Design review of a minibinder against a cupin type-2 domain-containing protein

Target, from unclassified Candidatus Peregrinibacteria: MVYCYALCAMNAENTLQLFEDAYGGGEEVIQLPPEDPTEIICVIHPTDEHPEWSRAVAAIEKSVPHVHRITTETYRMIRGVLHLHCDDEVHRLVEGDVYVVHPGQVHWGETKEDDDLAIVDVECRPGWTAEDHILV

Starting binder, 76 residues: QEIKQYYSSKKRFFIAMEDEDGEYKWIEYDRKTKKLKSSEGQKLSEEVKELIKEYAKKYLGDEYEEVKDEIDEILK

Here is the predicted structure of the unmutated complex.
Amino acid sequence: MVYCYALCAMNAENTLQLFEDAYGGGEEVIQLPPEDPTEIICVIHPTDEHPEWSRAVAAIEKSVPHVHRITTETYRMIRGVLHLHCDDEVHRLVEGDVYVVHPGQVHWGETKEDDDLAIVDVECRPGWTAEDHILV
Amino acid sequence: QEIKQYYSSKKRFFIAMEDEDGEYKWIEYDRKTKKLKSSEGQKLSEEVKELIKEYAKKYLGDEYEEVKDEIDEILK
Repeated sequence: MVYCYALCAMNAENTLQLFEDAYGGGEEVIQLPPEDPTEIICVIHPTDEHPEWSRAVAAIEKSVPHVHRITTETYRMIRGVLHLHCDDEVHRLVEGDVYVVHPGQVHWGETKEDDDLAIVDVECRPGWTAEDHILV
Repeated sequence: QEIKQYYSSKKRFFIAMEDEDGEYKWIEYDRKTKKLKSSEGQKLSEEVKELIKEYAKKYLGDEYEEVKDEIDEILK
């Protein structure tokens, strides 16, 4: 029996606590999926009030392949290591790296088993909407 | 056939699916305004419609009865 907690695996309780400590606990927090999430998103600057741009911080063990029709996403790595799949390419992003995903590009990210859980600041222009988050 | 994504947060319930034609469709409930929004022109199997209602009942709780008729209209 192993009680070791791998840093790459999502611990939802710890991640939610991390976001609450960092951002105050009033923000919308989204778990994907709602049970045993592999991605948790804390919405910092919501589109509802600011359609020109939005900002969220995401913890990504594994996201779902998706595409945006209109939104450009700028990924800014806060912590950990993200393997970002964008179309046919894979980009290994580490703390301080920046990557821009353009409309029409199919993308998804993962934290590999031996890497620290990726935490990413995602800025969207225009602001992110669920109806523009098209799963493929 | 497919529920592609769903979530329930303090602010909303959201569910997205791929319809029979492969088109991306979604339903969103805003917990503050108590309003439903959705994509249009959904062609969903009865099995997927029942799953959507099951998730809506689970995550809307007592509020499901208030929007049940509207959900039924959206799914028709």

The site combined a hydrophobic strand surface (target I30 and L32), acidic loop residues (target E28 and E35) and the target's C-terminal loop, including A130, E131 and H133 to L135. The binder met it with three strands, a loop and a helix. All structures and outcomes here were computed, and none was checked by experiment. Each trial mutated the template, meaning the best binder so far, and was compared with it.

Trial 1. K11F+E28D was strongly disfavored by the calculation. Binder K11, in a loop, had rested against target E28, while binder E28, on strand 3, lay near the like charge of target E131. The mutations removed a positive charge beside an acid and shortened the binder's own acid. No reliable pose emerged, leaving their roles unresolved.

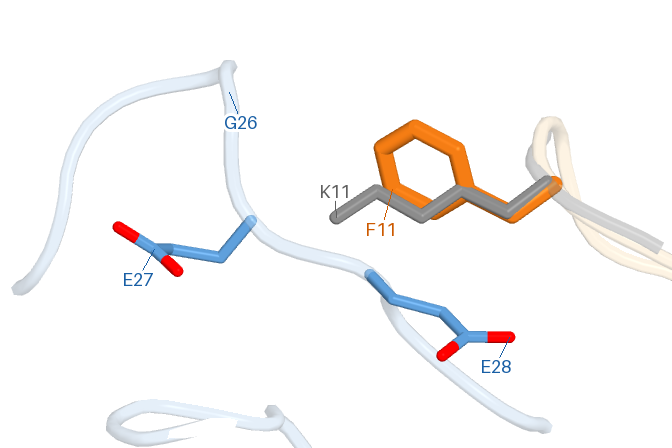
K11F beside target G26, E27 and E28, with the old side chain gray, the new one orange and target residues blue. Dashes in these pictures mark polar contacts in a single prediction; the discussion ignores those that don't recur across predictions.

Trial 2. With K4V+Y24V, computed binding went down. On binder strand 1, V4 touched target L135 as the lysine had. On strand 3, Y24 had hydrogen-bonded to the backbone of target H133 and lain along H133 to L135, whereas valine made no lasting contact. That loss was the likelier cause, though it was not isolated.

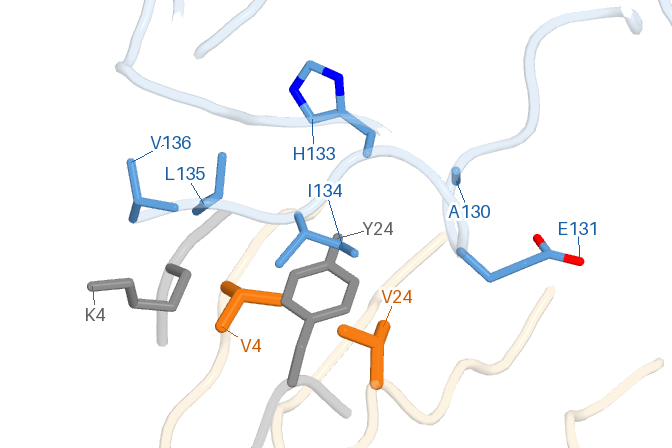
Y24V and K4V with target A130, E131 and H133 to V136.

Trial 3. Q5E+Y24S was predicted to stabilize the complex and became the template. On binder strand 1, Q5 had touched target L32 and L135; glutamate kept L32, reached V64 and hydrogen-bonded to H133. Binder S24 sat against target I134 and bonded to the backbone of L135 rather than H133, while binder W26 gained contact with target A130. Either new hydrogen bond could have helped.

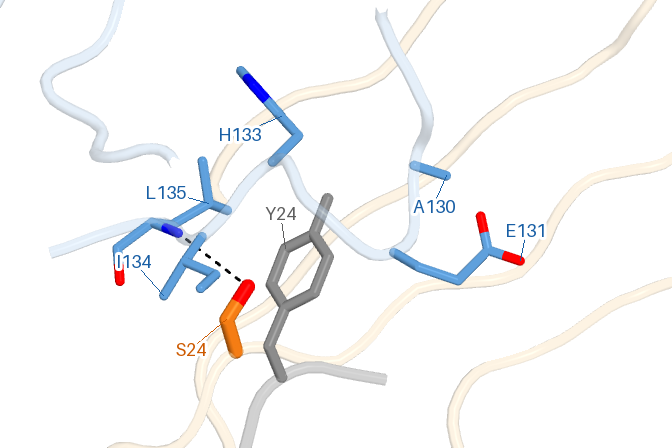
Y24S with target A130, E131 and H133 to L135.

Trial 4. K58L sent computed binding sharply down. The lysine, on binder helix 1, had formed a salt bridge with target E35. Leucine made no persistent contact, and binder Y6 picked up a hydrogen bond to that acid. A branched hydrocarbon may have suited this polar spot poorly, but the contacts did not establish why the penalty was so large.

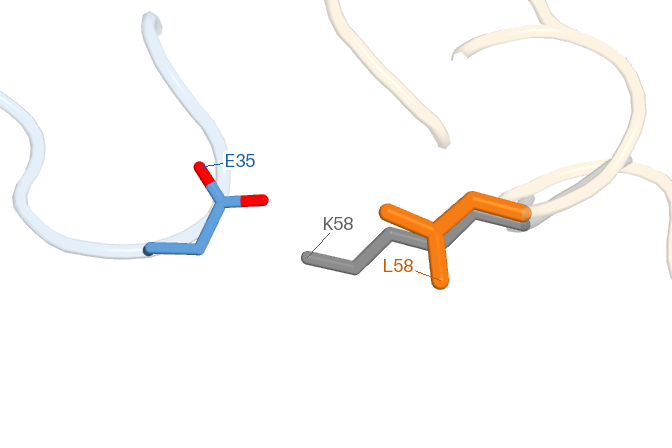
K58L beside target E35.

Trial 5. Y7N+F14M was predicted to destabilize the complex severely. Binder Y7, on strand 1, had covered target I30 and L32, and binder F14, on strand 2, had leaned on target A130. The variant could not be placed with confidence. Losing aromatic cover over nonpolar surface was a plausible cause, with neither mutation singled out.

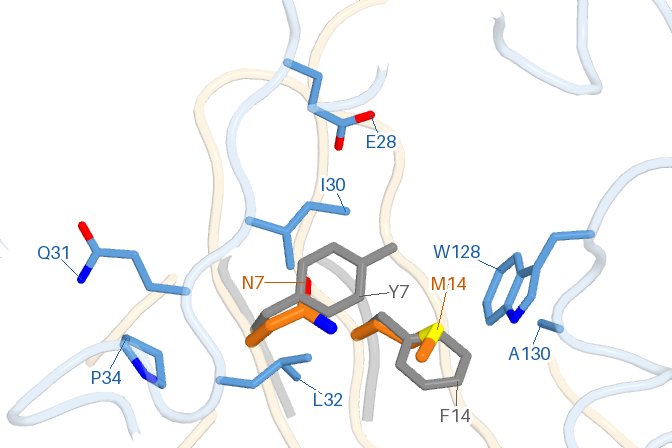
Y7N and F14M with target E28, I30 to L32, P34, W128 and A130.

Trial 6. The calculation heavily disfavored K4E+R12L. Binder K4 had lain against target L135, and binder R12, on strand 2, had paired with target E28 and D48. The mutations made the binder more negative against an acidic target, which may have mattered, but without a trustworthy pose the explanation stayed open.

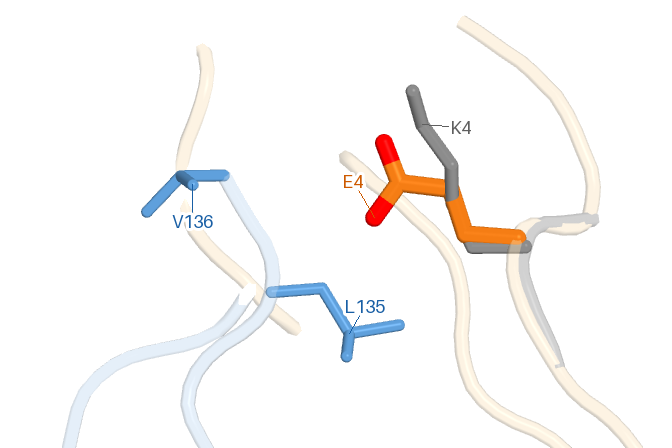
K4E near target L135 and V136.

Trial 7. Computed binding fell steeply with E5V. Binder V5 still touched target V64, but lost the glutamate's contact with target L32 and its hydrogen bond to H133. Despite its hydrophobic neighbors, this position appeared to need length and a polar tip.

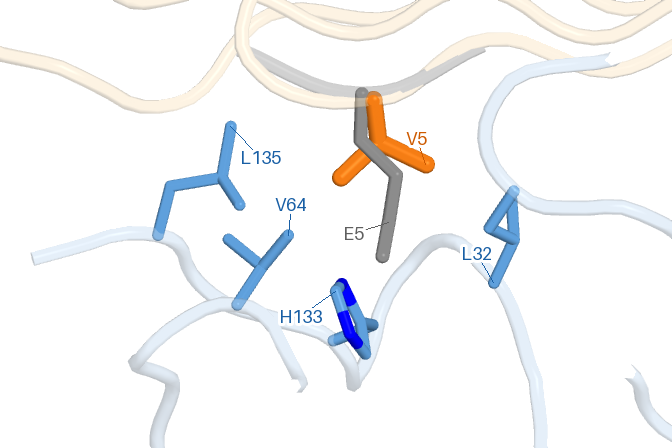
E5V among target L32, V64, H133 and L135.

Trial 8. E18L was favored by the calculation and was carried forward. The glutamate, on binder strand 2, had made no consistent contact, whereas leucine settled against target L135. Extending the hydrophobic cover over that side chain probably outweighed the contact that binder E5 lost with target L32.

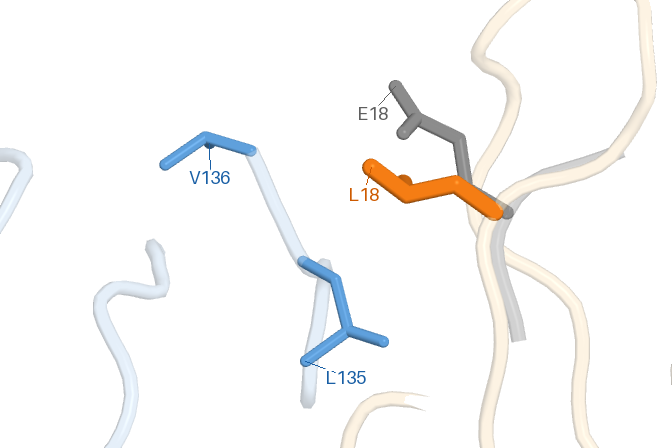
E18L beside target L135 and V136.

Trial 9. S24Y, restoring the original residue, was predicted to destabilize the complex greatly. Binder Y24 lay along target H133 to L135 and bonded to the backbone at A130 and H133, replacing serine's bond to L135. Elsewhere, binder E5 regained target L32 but stopped packing against V64 and H133, and binder A16 left target L135. The bulky ring seemed to make its own contacts at its neighbors' expense.

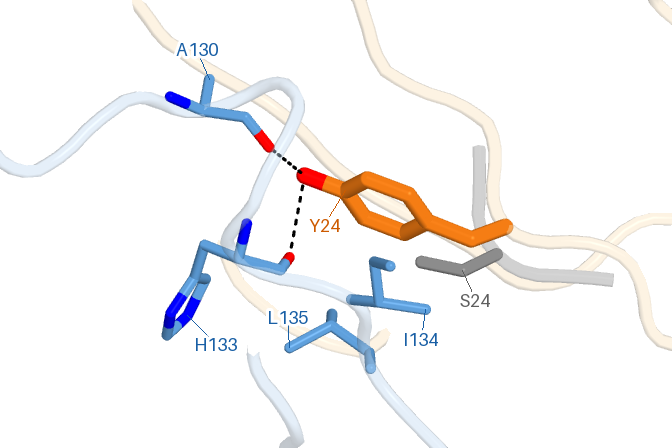
S24Y with target A130 and H133 to L135.

Trial 10. R12H+W26N left computed binding essentially unchanged, and the template stayed. Binder H12 replaced the salt bridges to target E28 and D48 with a hydrogen bond to E28. On strand 3, binder N26 kept tryptophan's contact with target A130, lost E131, and bonded to the backbone at A130 and H133. Binder E28 also came against target A130. These gains may have offset the losses.

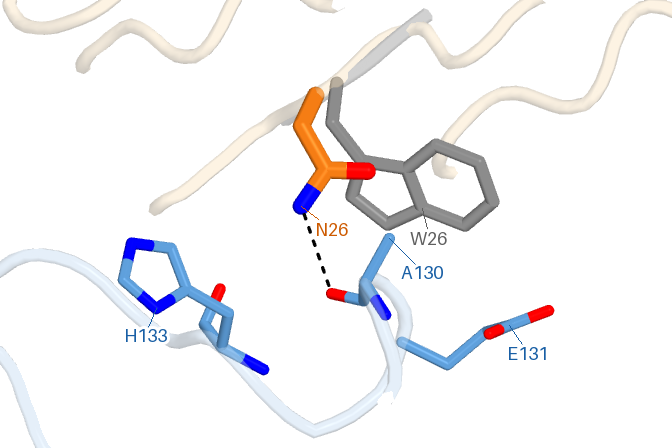
W26N with target A130, E131 and H133.

Trial 11. Computed binding went down with S24G. Glycine only grazed target L135, giving up binder S24's backbone hydrogen bond there and its contact with target I134. Binder E5 regained target L32, and binder D30 came near the like charge of target D48. Smallness alone was apparently insufficient, perhaps because glycine offers no side chain and loosens a strand.

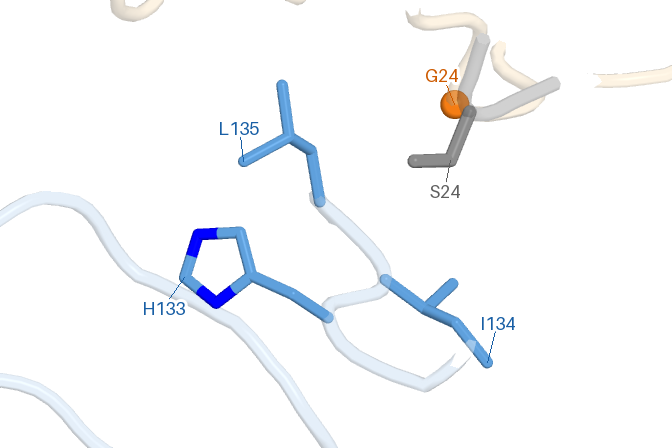
S24G beside target H133 to L135.

Trial 12. K58M made no real difference to computed binding and was not kept. Binder M58 merely brushed target E35, so the salt bridge appeared dispensable. Lost charge was therefore unlikely to explain trial 4 by itself. Methionine's unbranched, lysine-like shape may have fitted better than leucine, although the templates also differed.

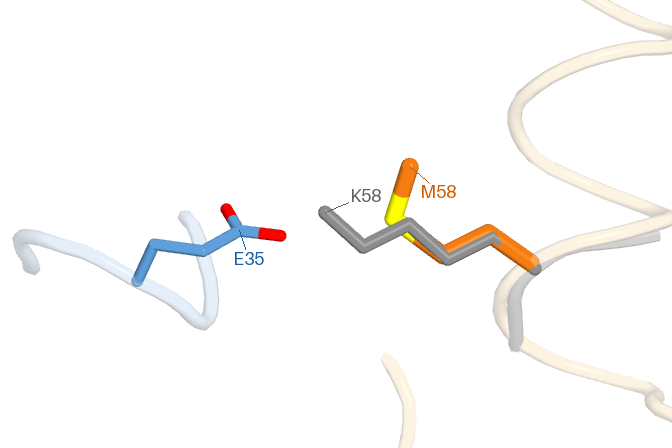
K58M beside target E35.

Trial 13. K10H+R12Y was neutral in the calculation, leaving the template in place. Binder K10, in the loop, had hydrogen-bonded to the backbone of target G26. That bond and binder R12's salt bridges gave way to both rings resting against target E28. As in trial 10, arginine seemed replaceable when other contacts were available.

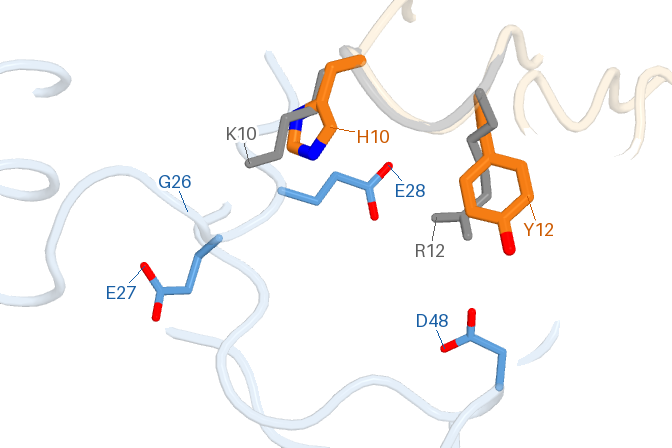
K10H and R12Y with target G26, E27, E28 and D48.

Trial 14. With Y7F+E28M, computed binding went up, and both mutations entered the template. Binder F7 covered target I30 and L32 as tyrosine had, without the hydroxyl. Binder M28 packed against target A130, which the glutamate had scarcely reached, while binder R12 lost its salt bridge to target D48. Both mutations put less polar groups against nonpolar surface, and either could have supplied the gain.

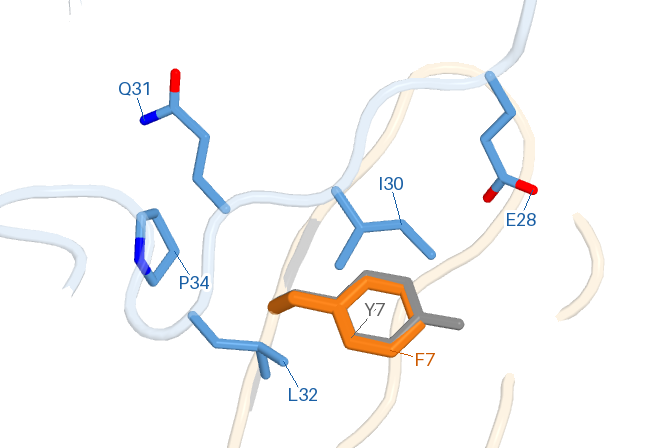
Y7F with target E28, I30 to L32 and P34.

Trial 15. F7Q was strongly disfavored by the calculation. Binder Q7 still touched target I30 and L32, so the identity of the partners explained nothing. Presumably a flexible polar amide covered this hydrophobic patch less well than an aromatic ring.

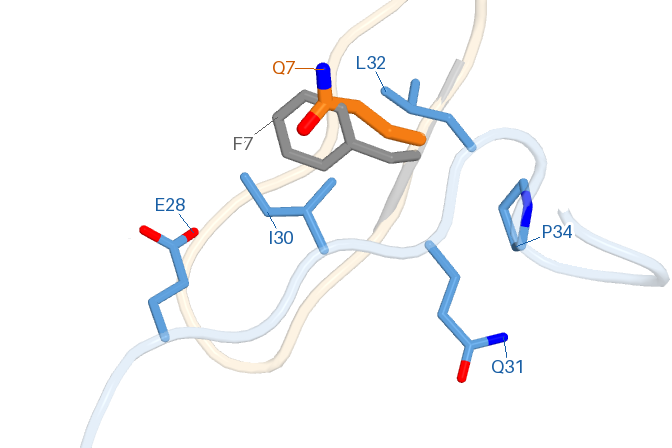
F7Q with target E28, I30 to L32 and P34.

Trial 16. E5I+Y59L was predicted to cause a large destabilization. Binder E5 had touched target V64 and L135 and bonded to H133, while binder Y59, on helix 1, had rested on target P34 and bonded to E35. Neither replacement side chain could hydrogen-bond, and no dependable pose was found. The result agreed with trial 7 but did not isolate Y59L.

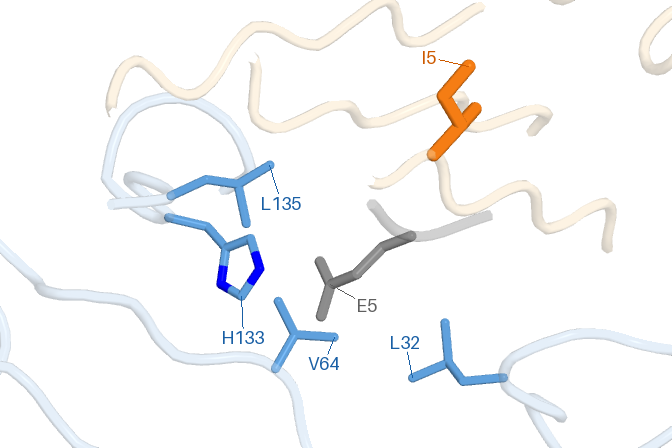
E5I, laid onto the template's pose, with target L32, V64, H133 and L135.

The best design came from trial 14 and carried Q5E+Y7F+E18L+Y24S+E28M. Its predicted binding was far better than the starting binder's, and its interface was modelled with confidence.

Final binder: QEIKEYFSSKKRFFIAMLDEDGESKWIMYDRKTKKLKSSEGQKLSEEVKELIKEYAKKYLGDEYEEVKDEIDEILK

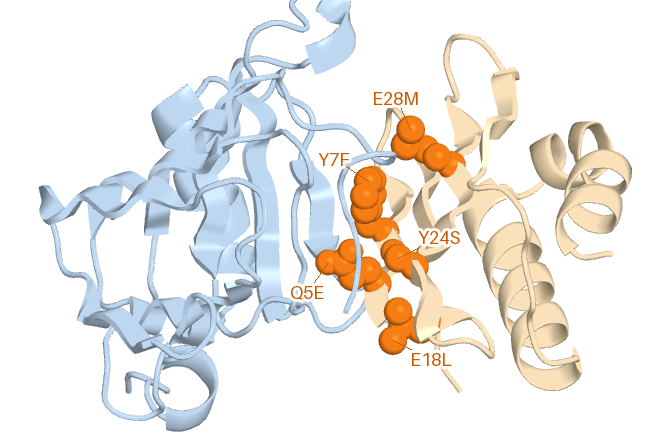
The final complex, with the target pale blue, the binder pale orange and side chains changed from the start shown as orange spheres.

The predictions favored hydrophobic cover joined to well-placed hydrogen bonds. Target I30 and L32 called for an aromatic ring at binder position 7. The target's C-terminal loop suited binder E5 bonding to H133, binder S24 bonding to the L135 backbone, and binder L18 against L135 and V136. Binder F14, W26 and M28 covered target A130, and binder Y59 held target P34 and E35, though none of these was tested alone. The salt bridges from binder positions 12 and 58 looked replaceable. The clearest changes to avoid, by prediction, were valine at binder position 5, glutamine at 7, tyrosine or glycine at 24, and leucine at 58.